The target is a bacterial thioesterase domain-containing protein.

Target sequence: MASRRTIITALGIEITEATHDRVSGTMPVNENTIQYAGFLHGGASVVLAETLASIGTFLHIDPNTQSCFGTEINASHLRSRTSGTVTGVALPIYKGRTTQVWEIQISGDDGKLVCISRCTCAIVNRPAAGTTSGAKGEPASTQEPE

Starting antibody Fv, with heavy and light chains each numbered sequentially: VH: QVQLQESGPGLVKPSETLSLTCTVSGFSMIRHGLHWVRQAPGKGLEWLGVIYYFIPTTYNTPFTSRLTISVDTSKNQFSLKLSSVTAADTAVYYCARQGDSGFDHWGQGTLVTVSS VL: EIVLTQSPDFQSVTPKEKVTITCRASQSVQDNLHWYQQKPDQSPKLLIKHASESVSGIPSRFSGSGSGTDFTLTINSLEAEDAATYYCQQSIRSPRTFGQGTKLEIK

A model of the two together, with the target as the first chain:
């Protein structure tokens, strides 16, 4: 799925660090990420934050037998930007067996905080392929982080 | 024990494709960024690009038209192909693993000379 | 792209001295700045990560400081084996870039 066009590619998000305890990435402030008044859209910042947290959680699962999903995200938007690039850094707050919580700080080119976010991700086990023990409605997905 | 080892031809003719393979062991390739870095003789380090299992490959800007990085997890390998080489591409080529941060493990490097 | 400028390019040093090497970034890299040591004919070795975090197996005489645009690698009580070229590297955005290097030689 690395070649698929997604919201990540549409917003120009690039992952610059992806490790067990730290995930970082960038997003340009441009025509694809601004709101009608010309400021960085708060929702675009949330897409960056969710993407980083999802990757962080994904690095802790076995993708052959497990999936992860964001279940809650919150964000406080602290400064506006009209141009340049923002950088997000996600650090884990909690790494449980079925739940991880990541904190994401998004900063502008000047290093000043633009957004702070917290994202909760669930980890679930999938049934083995070809085994259907009455488990209906479960998404048939092998997820890569957004 | 984490190990990375470069392999490939040490001599490549101008205009041809430089092809290298990094064989890894002691860690899961899907959990780390996997990088290529080169160093021309007597010069500094130049980052070429990175591959992550779950996102598209990112290349250094001058190389976007000539460089391909790929991964084969079944063989524990990732590879570099650099097309249309010139003498300016003569360098020691390193593969490296991104750890928690920074490049925490490097291959020994392999010298590739571009010469007629 | 983010340019990292090291200072000095070269320094002749005496064992047991305290040595400092600086790295200046053309724009903020926050704490995403790493230091490497490269001895002749060897691959680079990670010394300091995220500006100031220690790396397992690295002698405690190596320390780092700074954030944003100005960073320092410090070698307290230099040893002869520390003769090498030192590089800073940023990972905040692509392309990842290295400083030009600082070569330390023993007097």
């Amino acid at each position: 799925m690395a070649s698929r066009r997604t919201i990540i590619t549409a917003l120009g998000i690039e992952i610059t660090e992806a490790t067990h305890d730290r995930v970082s990435g960038t997003m340009p402030v441009n025509e694809n990420t601004i709101q009608y008044a010309g400021f960085l859209h708060g929702g675009a910042s949330v897409v960056l934050a969710e993407t980083l947290a999802s990757i962080g959680t994904f690095l802790h699962i076995d993708p052959n037998t497990q999936s992860c999903f964001g279940t809650e995200i919150n964000a406080s938007h602290l400064r506006s930007r009209t141009s340049g690039t923002v950088t997000g850094v996600a650090l884990p707050i909690y790494k449980g067996r079925t739940t991880q919580v990541w904190e994401i700080q998004i900063s502008g080119d000047d290093g000043k905080l633009v957004c702070i976010s917290r994202c909760t991700c669930a980890i679930v086990n999938r049934p083995a392929a070809g085994t259907t023990s009455g488990a209906k409605g479960e998404p048939a997905s092998t997820q890569e982080p957004e | 024990q984490v190990q990375l080892q470069e392999s490939g031809p040490g001599l490549v003719k101008p205009s041809e494709t430089l092809s290298l393979t990094c064989t890894v062991s002691g860690f899961s390739m899907i959990r780390h960024g996997l990088h290529w870095v080169r160093q021309a003789p007597g010069k500094g380090l130049e980052w070429l690009g990175v591959i992550y299992y779950f996102i598209p490959t990112t290349y250094n800007t001058p190389f976007t038209s000539r460089l391909t990085i790929s991964v084969d997890t079944s063989k524990n390998q990732f590879s570099l192909k650099l097309s249309s080489v010139t003498a300016a591409d003569t360098a020691v080529y390193y593969c490296a693993r991104q750890g928690d941060s920074g490049f925490d493990h490097w291959g020994q490097g392999t010298l590739v000379t571009v010469s007629s | 792209e983010i340019v990292l400028t090291q200072s000095p390019d070269f320094q002749s040093v005496t064992p047991k001295e305290k040595v400092t090497i600086t790295c200046r970034a053309s724009q903020s890299v926050q704490d995403n700045l790493h230091w490497y040591q490269q001895k002749p004919d060897q691959s680079p070795k990670l010394l300091i990560k995220h500006a100031s975090e220690s790396v397992s197996g690295i002698p405690s005489r190596f320390s780092g400081s700074g954030s944003g645009t100005d960073f320092t690698l410090t070698i307290n009580s230099l040893e002869a084996e520390d003769a090498a070229t030192y590089y800073c590297q940023q990972s905040i955005r692509s392309p990842r870039t290295f400083g030009q290097g600082t070569k330390l030689e023993i007097k």

All structures and binding effects described here are computed predictions, not measurements.

## Mutant 1

Heavy p.Arg31Lys and heavy p.Ser101Gly together are predicted to improve binding over the starting design. In CDR-H1, lysine keeps arginine's hydrogen bonds to the backbone of target Leu59 and Ile61 and adds packing against Leu59. In CDR-H3, glycine, like serine, only grazes the target. Heavy Tyr52 and Asp100 each lose a hydrogen bond, but Asp100 also escapes the like charge of target Asp21. Neither change can be credited alone, and this mutant becomes the current lead.

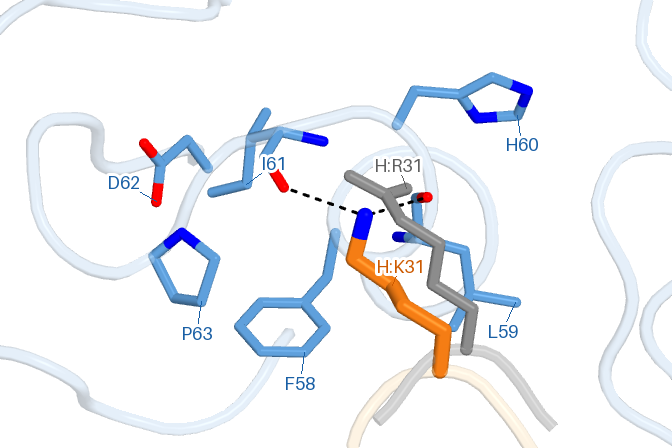
Heavy p.Arg31Lys near target Leu59 and Ile61, with the old side chain gray, the new one orange and target residues blue. These views use one predicted model apiece and draw its polar contacts as dashes; a bond that most other predictions lack is treated as absent in the text.

## Mutant 2

Combining heavy p.Gly99Ser with heavy p.Asp100His leaves predicted binding about the same. Both CDR-H3 positions only skim the surface around target Thr19, before and after, which may explain their tolerance. The current lead stays.

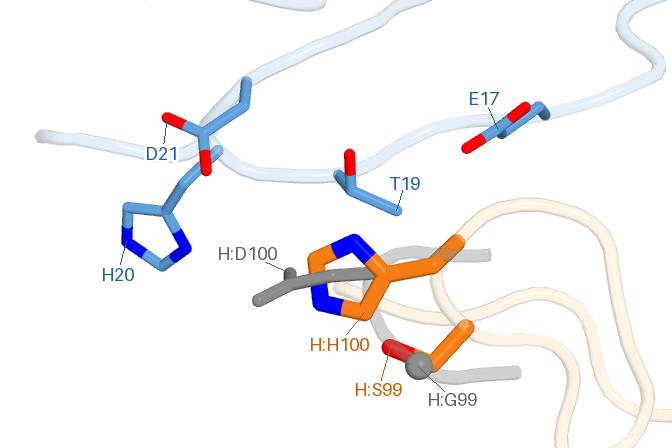
Heavy p.Gly99Ser and p.Asp100His near target Thr19 and Asp21.

## Mutant 3

Heavy p.Gly101Arg has little predicted effect on binding and is not kept. Where glycine scarcely reached the target, arginine packs against target Arg22 despite their shared charge. That repulsion, with the loss of a light-chain salt bridge and hydrogen bond, may cancel the added packing.

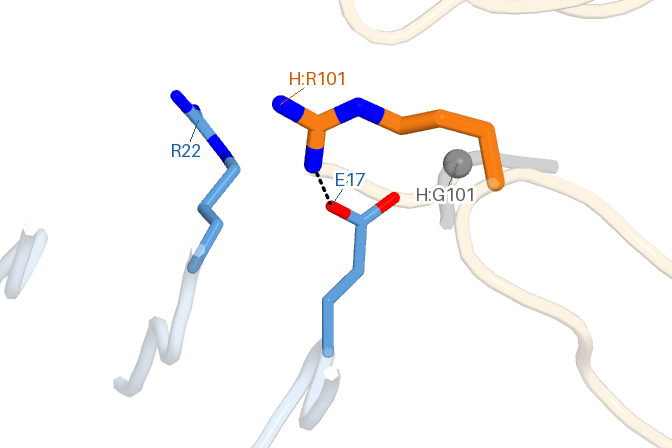
Heavy p.Gly101Arg with target Glu17 and Arg22.

## Mutant 4

The pair heavy p.Ile30Trp and heavy p.Phe54Leu is predicted to impair binding and is set aside. Tryptophan preserves the CDR-H1 contact with target Pro63. In CDR-H2, phenylalanine lay against target Ile55, Phe58 and Pro145, whereas leucine retains only Phe58. Reduced hydrophobic coverage is a plausible cause, although tryptophan's bulk may contribute.

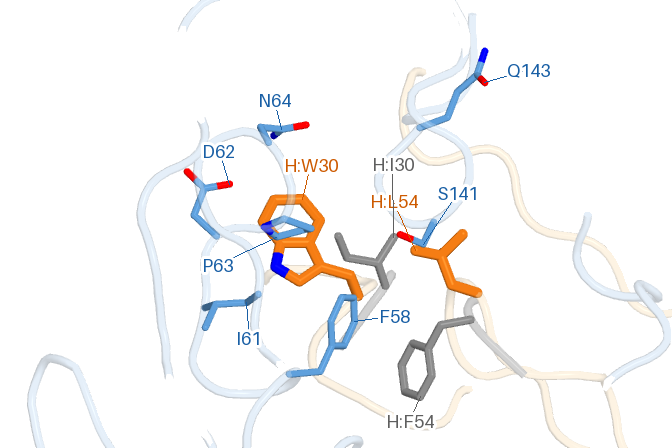
Heavy p.Ile30Trp and p.Phe54Leu near target Phe58 and Pro63.

## Mutant 5

With heavy p.Lys31Ile and light p.Ile92Ser, predicted binding is impaired, so the current lead stands. Heavy Ile31 still rests on target Leu59, but its side chain cannot donate hydrogen bonds. In CDR-L3, position 92 loses its backbone hydrogen bond to target Thr16. Either loss may outweigh the bonds gained elsewhere.

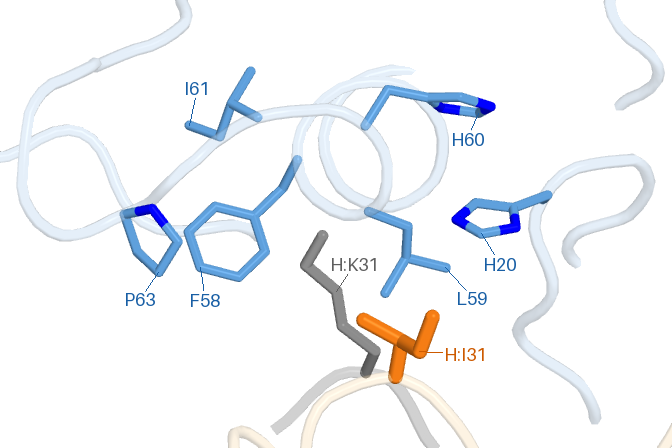
Heavy p.Lys31Ile beside target Leu59 and Ile61.

## Mutant 6

Light p.Asp31Lys is predicted to leave binding essentially unchanged and is not retained. This CDR-L1 charge reversal removes a salt bridge to target Arg22, but light Asn32 gains a hydrogen bond to the same arginine, perhaps compensating.

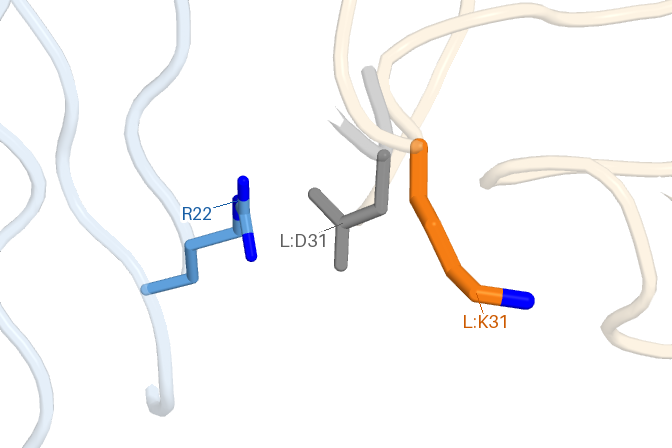
Light p.Asp31Lys with target Arg22.

## Mutant 7

Heavy p.Thr58Glu with heavy p.Gln98Arg is predicted to impair binding severely, and both are dropped. The original residues lightly touch target Glu14 and the Thr16 to Ala18 strand, respectively. The mutant cannot be placed reliably on the target, so contacts offer no explanation.

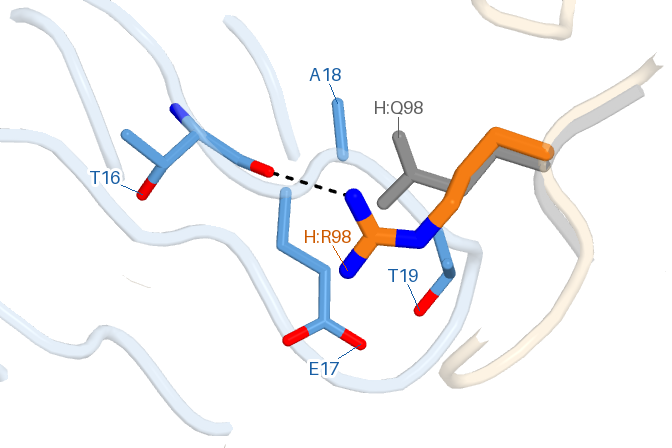
Heavy p.Gln98Arg with target Thr16, Glu17 and Ala18.

## Mutant 8

Predicted binding holds steady with heavy p.Thr58Lys, which is not carried forward. Lysine turns a marginal CDR-H2 contact with target Glu14 into packing and a salt bridge. The cost of desolvating those charges, or the renewed approach of heavy Asp100 to target Asp21, may offset the gain.

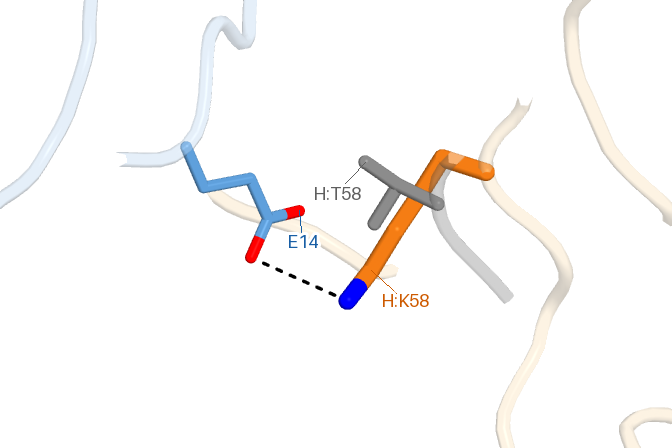
Heavy p.Thr58Lys beside target Glu14.

## Mutant 9

Together, heavy p.Gly102Arg and light p.Glu53Arg are predicted to impair binding, and neither is kept. Neither original residue contacts the target consistently. The new CDR-H3 arginine just reaches target Glu17, while the CDR-L2 arginine stays unengaged. The harm may be indirect, since light His50 loses its hydrogen bond to target Glu17 and heavy Phe54 leaves target Pro145.

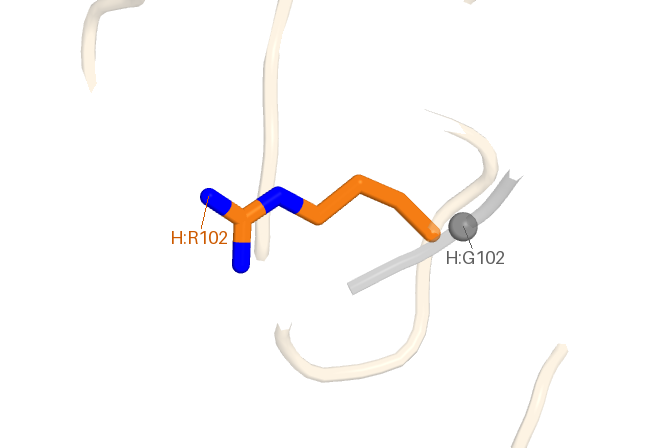
Heavy p.Gly102Arg, with no target residue near enough to draw.

## Mutant 10

Heavy p.Ile55Val is predicted to improve binding greatly and joins the current lead. Both side chains pack from CDR-H2 against target Ile15. Elsewhere, heavy Gln98 gains a hydrogen bond to the backbone of target Ala18, while heavy Phe54 loses its packing with target Pro145. Being one carbon smaller, valine may let neighboring loops settle against the strand, although these modest shifts do not fully explain so large an effect.

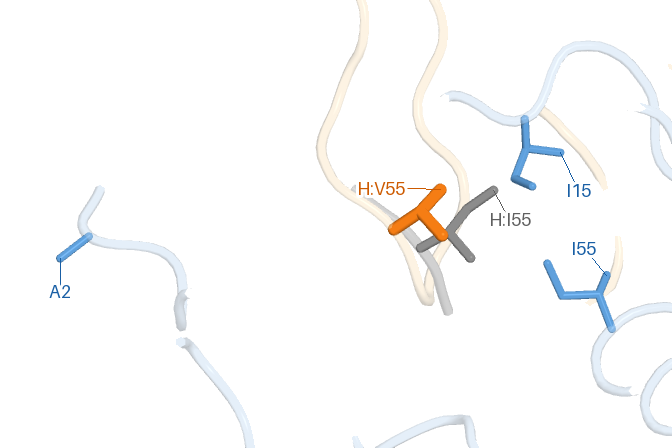
Heavy p.Ile55Val near target Ala2, Ile15 and Ile55.

## Mutant 11

Pairing heavy p.Tyr52Phe with heavy p.Gln98Leu is predicted to impair binding, leaving the current lead in place. Phenylalanine extends CDR-H2 packing from target Ile15 to Ala18 and Ile55. Leucine, however, gives up glutamine's packing with target Glu17 and hydrogen bond to Ala18, and the light chain loses hydrogen bonds to target Thr16. Extra hydrophobic contact seemingly cannot replace polar pairing along this strand.

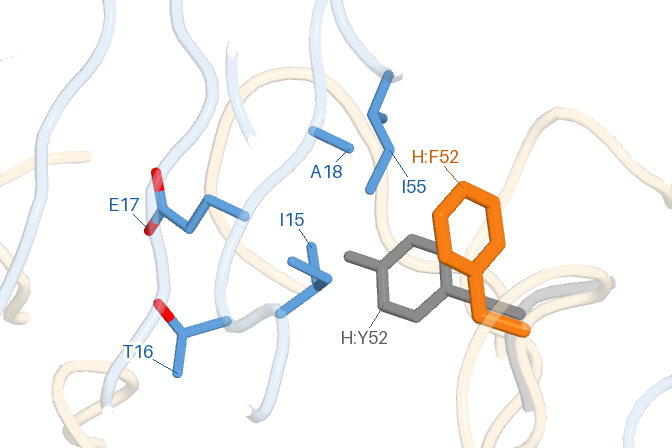
Heavy p.Tyr52Phe near target Ile15, Ala18 and Ile55.

## Mutant 12

Heavy p.Ile30Asp is predicted to impair binding sharply and is discarded. Isoleucine packs against target Pro63, whereas aspartate merely brushes Phe58, Leu59 and Pro63. A carboxylate probably suits this nonpolar patch poorly, and hydrogen bonds to target Glu17 and Ala18 also disappear elsewhere.

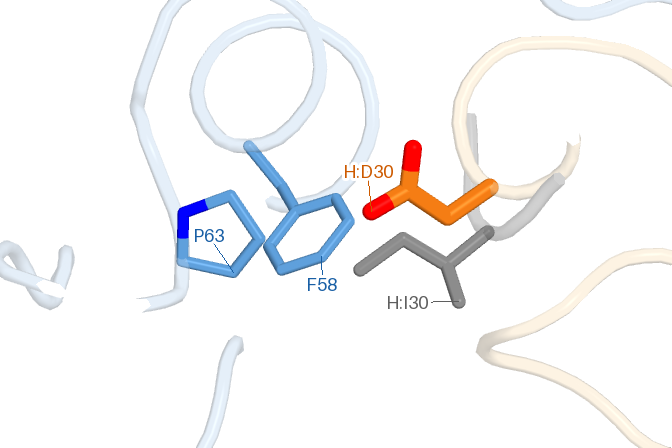
Heavy p.Ile30Asp beside target Phe58 and Pro63.

## Mutant 13

For light p.Arg93Lys with light p.Arg96Thr, the predicted impairment of binding is large, and neither CDR-L3 change is kept. Lysine preserves the salt bridge to target Asp109 but loses packing against Thr85. Threonine forfeits arginine's packing with target Thr16 and hydrogen bonds to the backbone of Ile15 and Thr16. This mutant cannot separate the two effects.

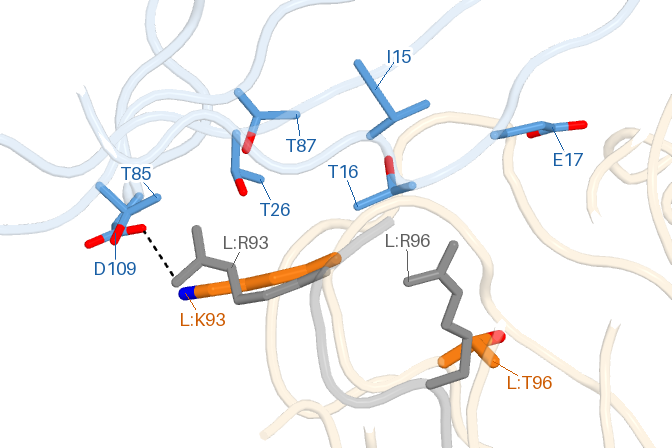
Light p.Arg93Lys and p.Arg96Thr with target Thr16, Thr85 and Asp109.

## Mutant 14

Heavy p.Ile30Thr and heavy p.Phe54Val are jointly predicted to impair binding strongly, so the current lead remains. Threonine loses the packing against target Pro63, and valine keeps target Phe58 but not Ile55. As in mutant 4, the result suggests that this patch prefers the original hydrophobic pair.

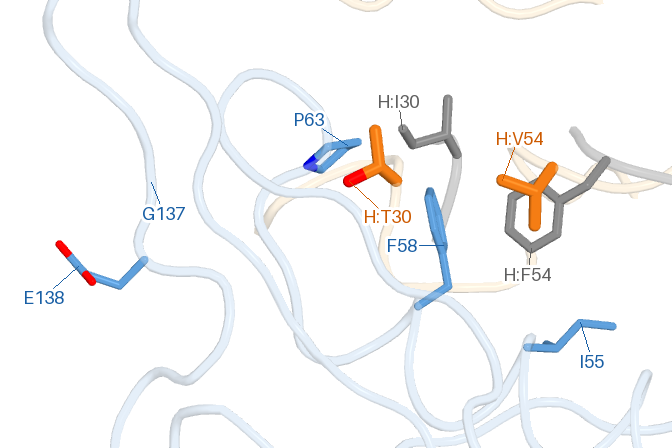
Heavy p.Ile30Thr and p.Phe54Val near target Ile55, Phe58 and Pro63.

## Mutant 15

Light p.Arg96Leu is predicted to improve binding and enters the current lead. Leucine only grazes target Thr16, surrendering arginine's hydrogen bonds to the strand. Light Asp31 loses its salt bridge, but light Asn32 gains hydrogen bonds to target Arg22 and Ser24, and heavy Lys31 packs against target Pro63. Leucine may fill space better than threonine while avoiding the cost of burying a charge. Losing arginine's bonds is therefore unlikely to explain mutant 13 by itself.

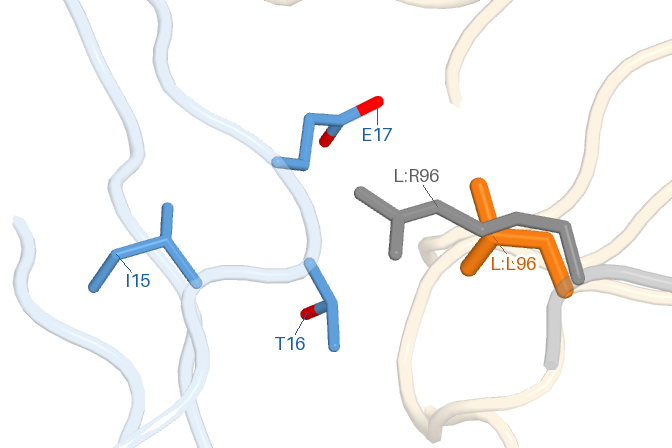
Light p.Arg96Leu near target Ile15, Thr16 and Glu17.

## Mutant 16

On this background, heavy p.Gly101Arg is predicted to impair binding severely and is rejected. Arginine replaces glycine's glancing contacts with a salt bridge to target Asp21, but heavy Gln98 and Asp100 lose hydrogen bonds to the backbone of target Ala18 and His20. The same change was neutral in mutant 3, suggesting that CDR-H3 now has a closer fit to disturb.

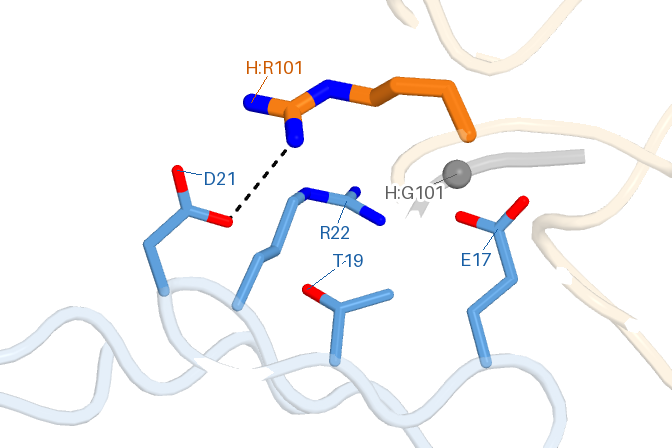
Heavy p.Gly101Arg near target Thr19, Asp21 and Arg22.

## Mutant 17

Heavy p.Lys31Phe is predicted to impair binding and is not adopted. Like lysine, the ring packs against target Phe58, Leu59 and Pro63, but it cannot hydrogen-bond to the backbone of Leu59 and Ile61. In agreement with mutant 5, a donor appears to matter here.

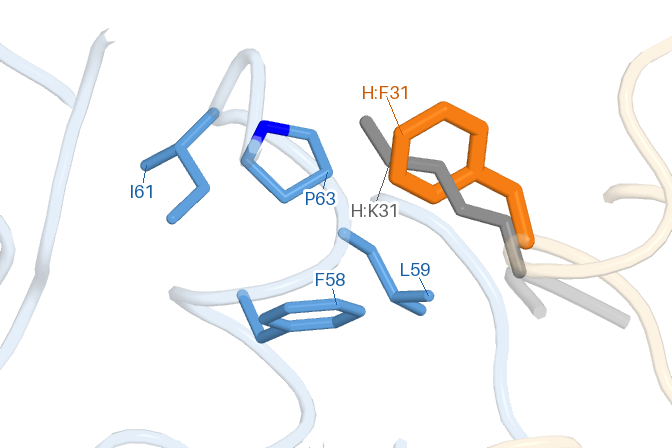
Heavy p.Lys31Phe with target Phe58, Leu59, Ile61 and Pro63.

## The resulting design

Mutant 15 is the best overall, with predicted binding greatly improved over the start. It carries heavy p.Arg31Lys, p.Ile55Val and p.Ser101Gly, plus light p.Arg96Leu.

Final sequence: VH: QVQLQESGPGLVKPSETLSLTCTVSGFSMIKHGLHWVRQAPGKGLEWLGVIYYFVPTTYNTPFTSRLTISVDTSKNQFSLKLSSVTAADTAVYYCARQGDGGFDHWGQGTLVTVSS VL: EIVLTQSPDFQSVTPKEKVTITCRASQSVQDNLHWYQQKPDQSPKLLIKHASESVSGIPSRFSGSGSGTDFTLTINSLEAEDAATYYCQQSIRSPLTFGQGTKLEIK

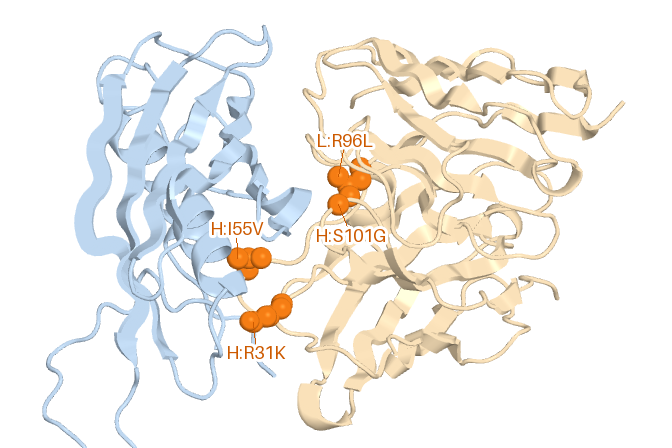
The final complex, with the target pale blue, the binder pale orange and side chains that differ from the start as orange spheres.

Around target Phe58, Leu59 and Pro63, the predictions favor hydrophobic cover from heavy Ile30 and probably Phe54, which is never varied alone. Beside them, heavy Lys31 supplies both packing and hydrogen bonds to the target backbone.

Along the target strand from Glu14 to Thr19, they favor compact, nonpolar heavy Val55 against Ile15, with polar partners for Glu17 and Ala18 in light His34, His50 and Ser91 and heavy Gln98. Light position 96 does best with leucine, while light Asn32 engages target Arg22 and light Arg93 pairs with target Asp109.

The predictions argue against small polar residues at heavy 30, purely hydrophobic ones at heavy 31, and arginine in place of the CDR-H3 glycines at 101 and 102. Paired changes also caution against replacing heavy Gln98. New salt bridges bring no predicted gain in these mutants, so close fit and hydrogen bonds to the target backbone appear more valuable than added charge.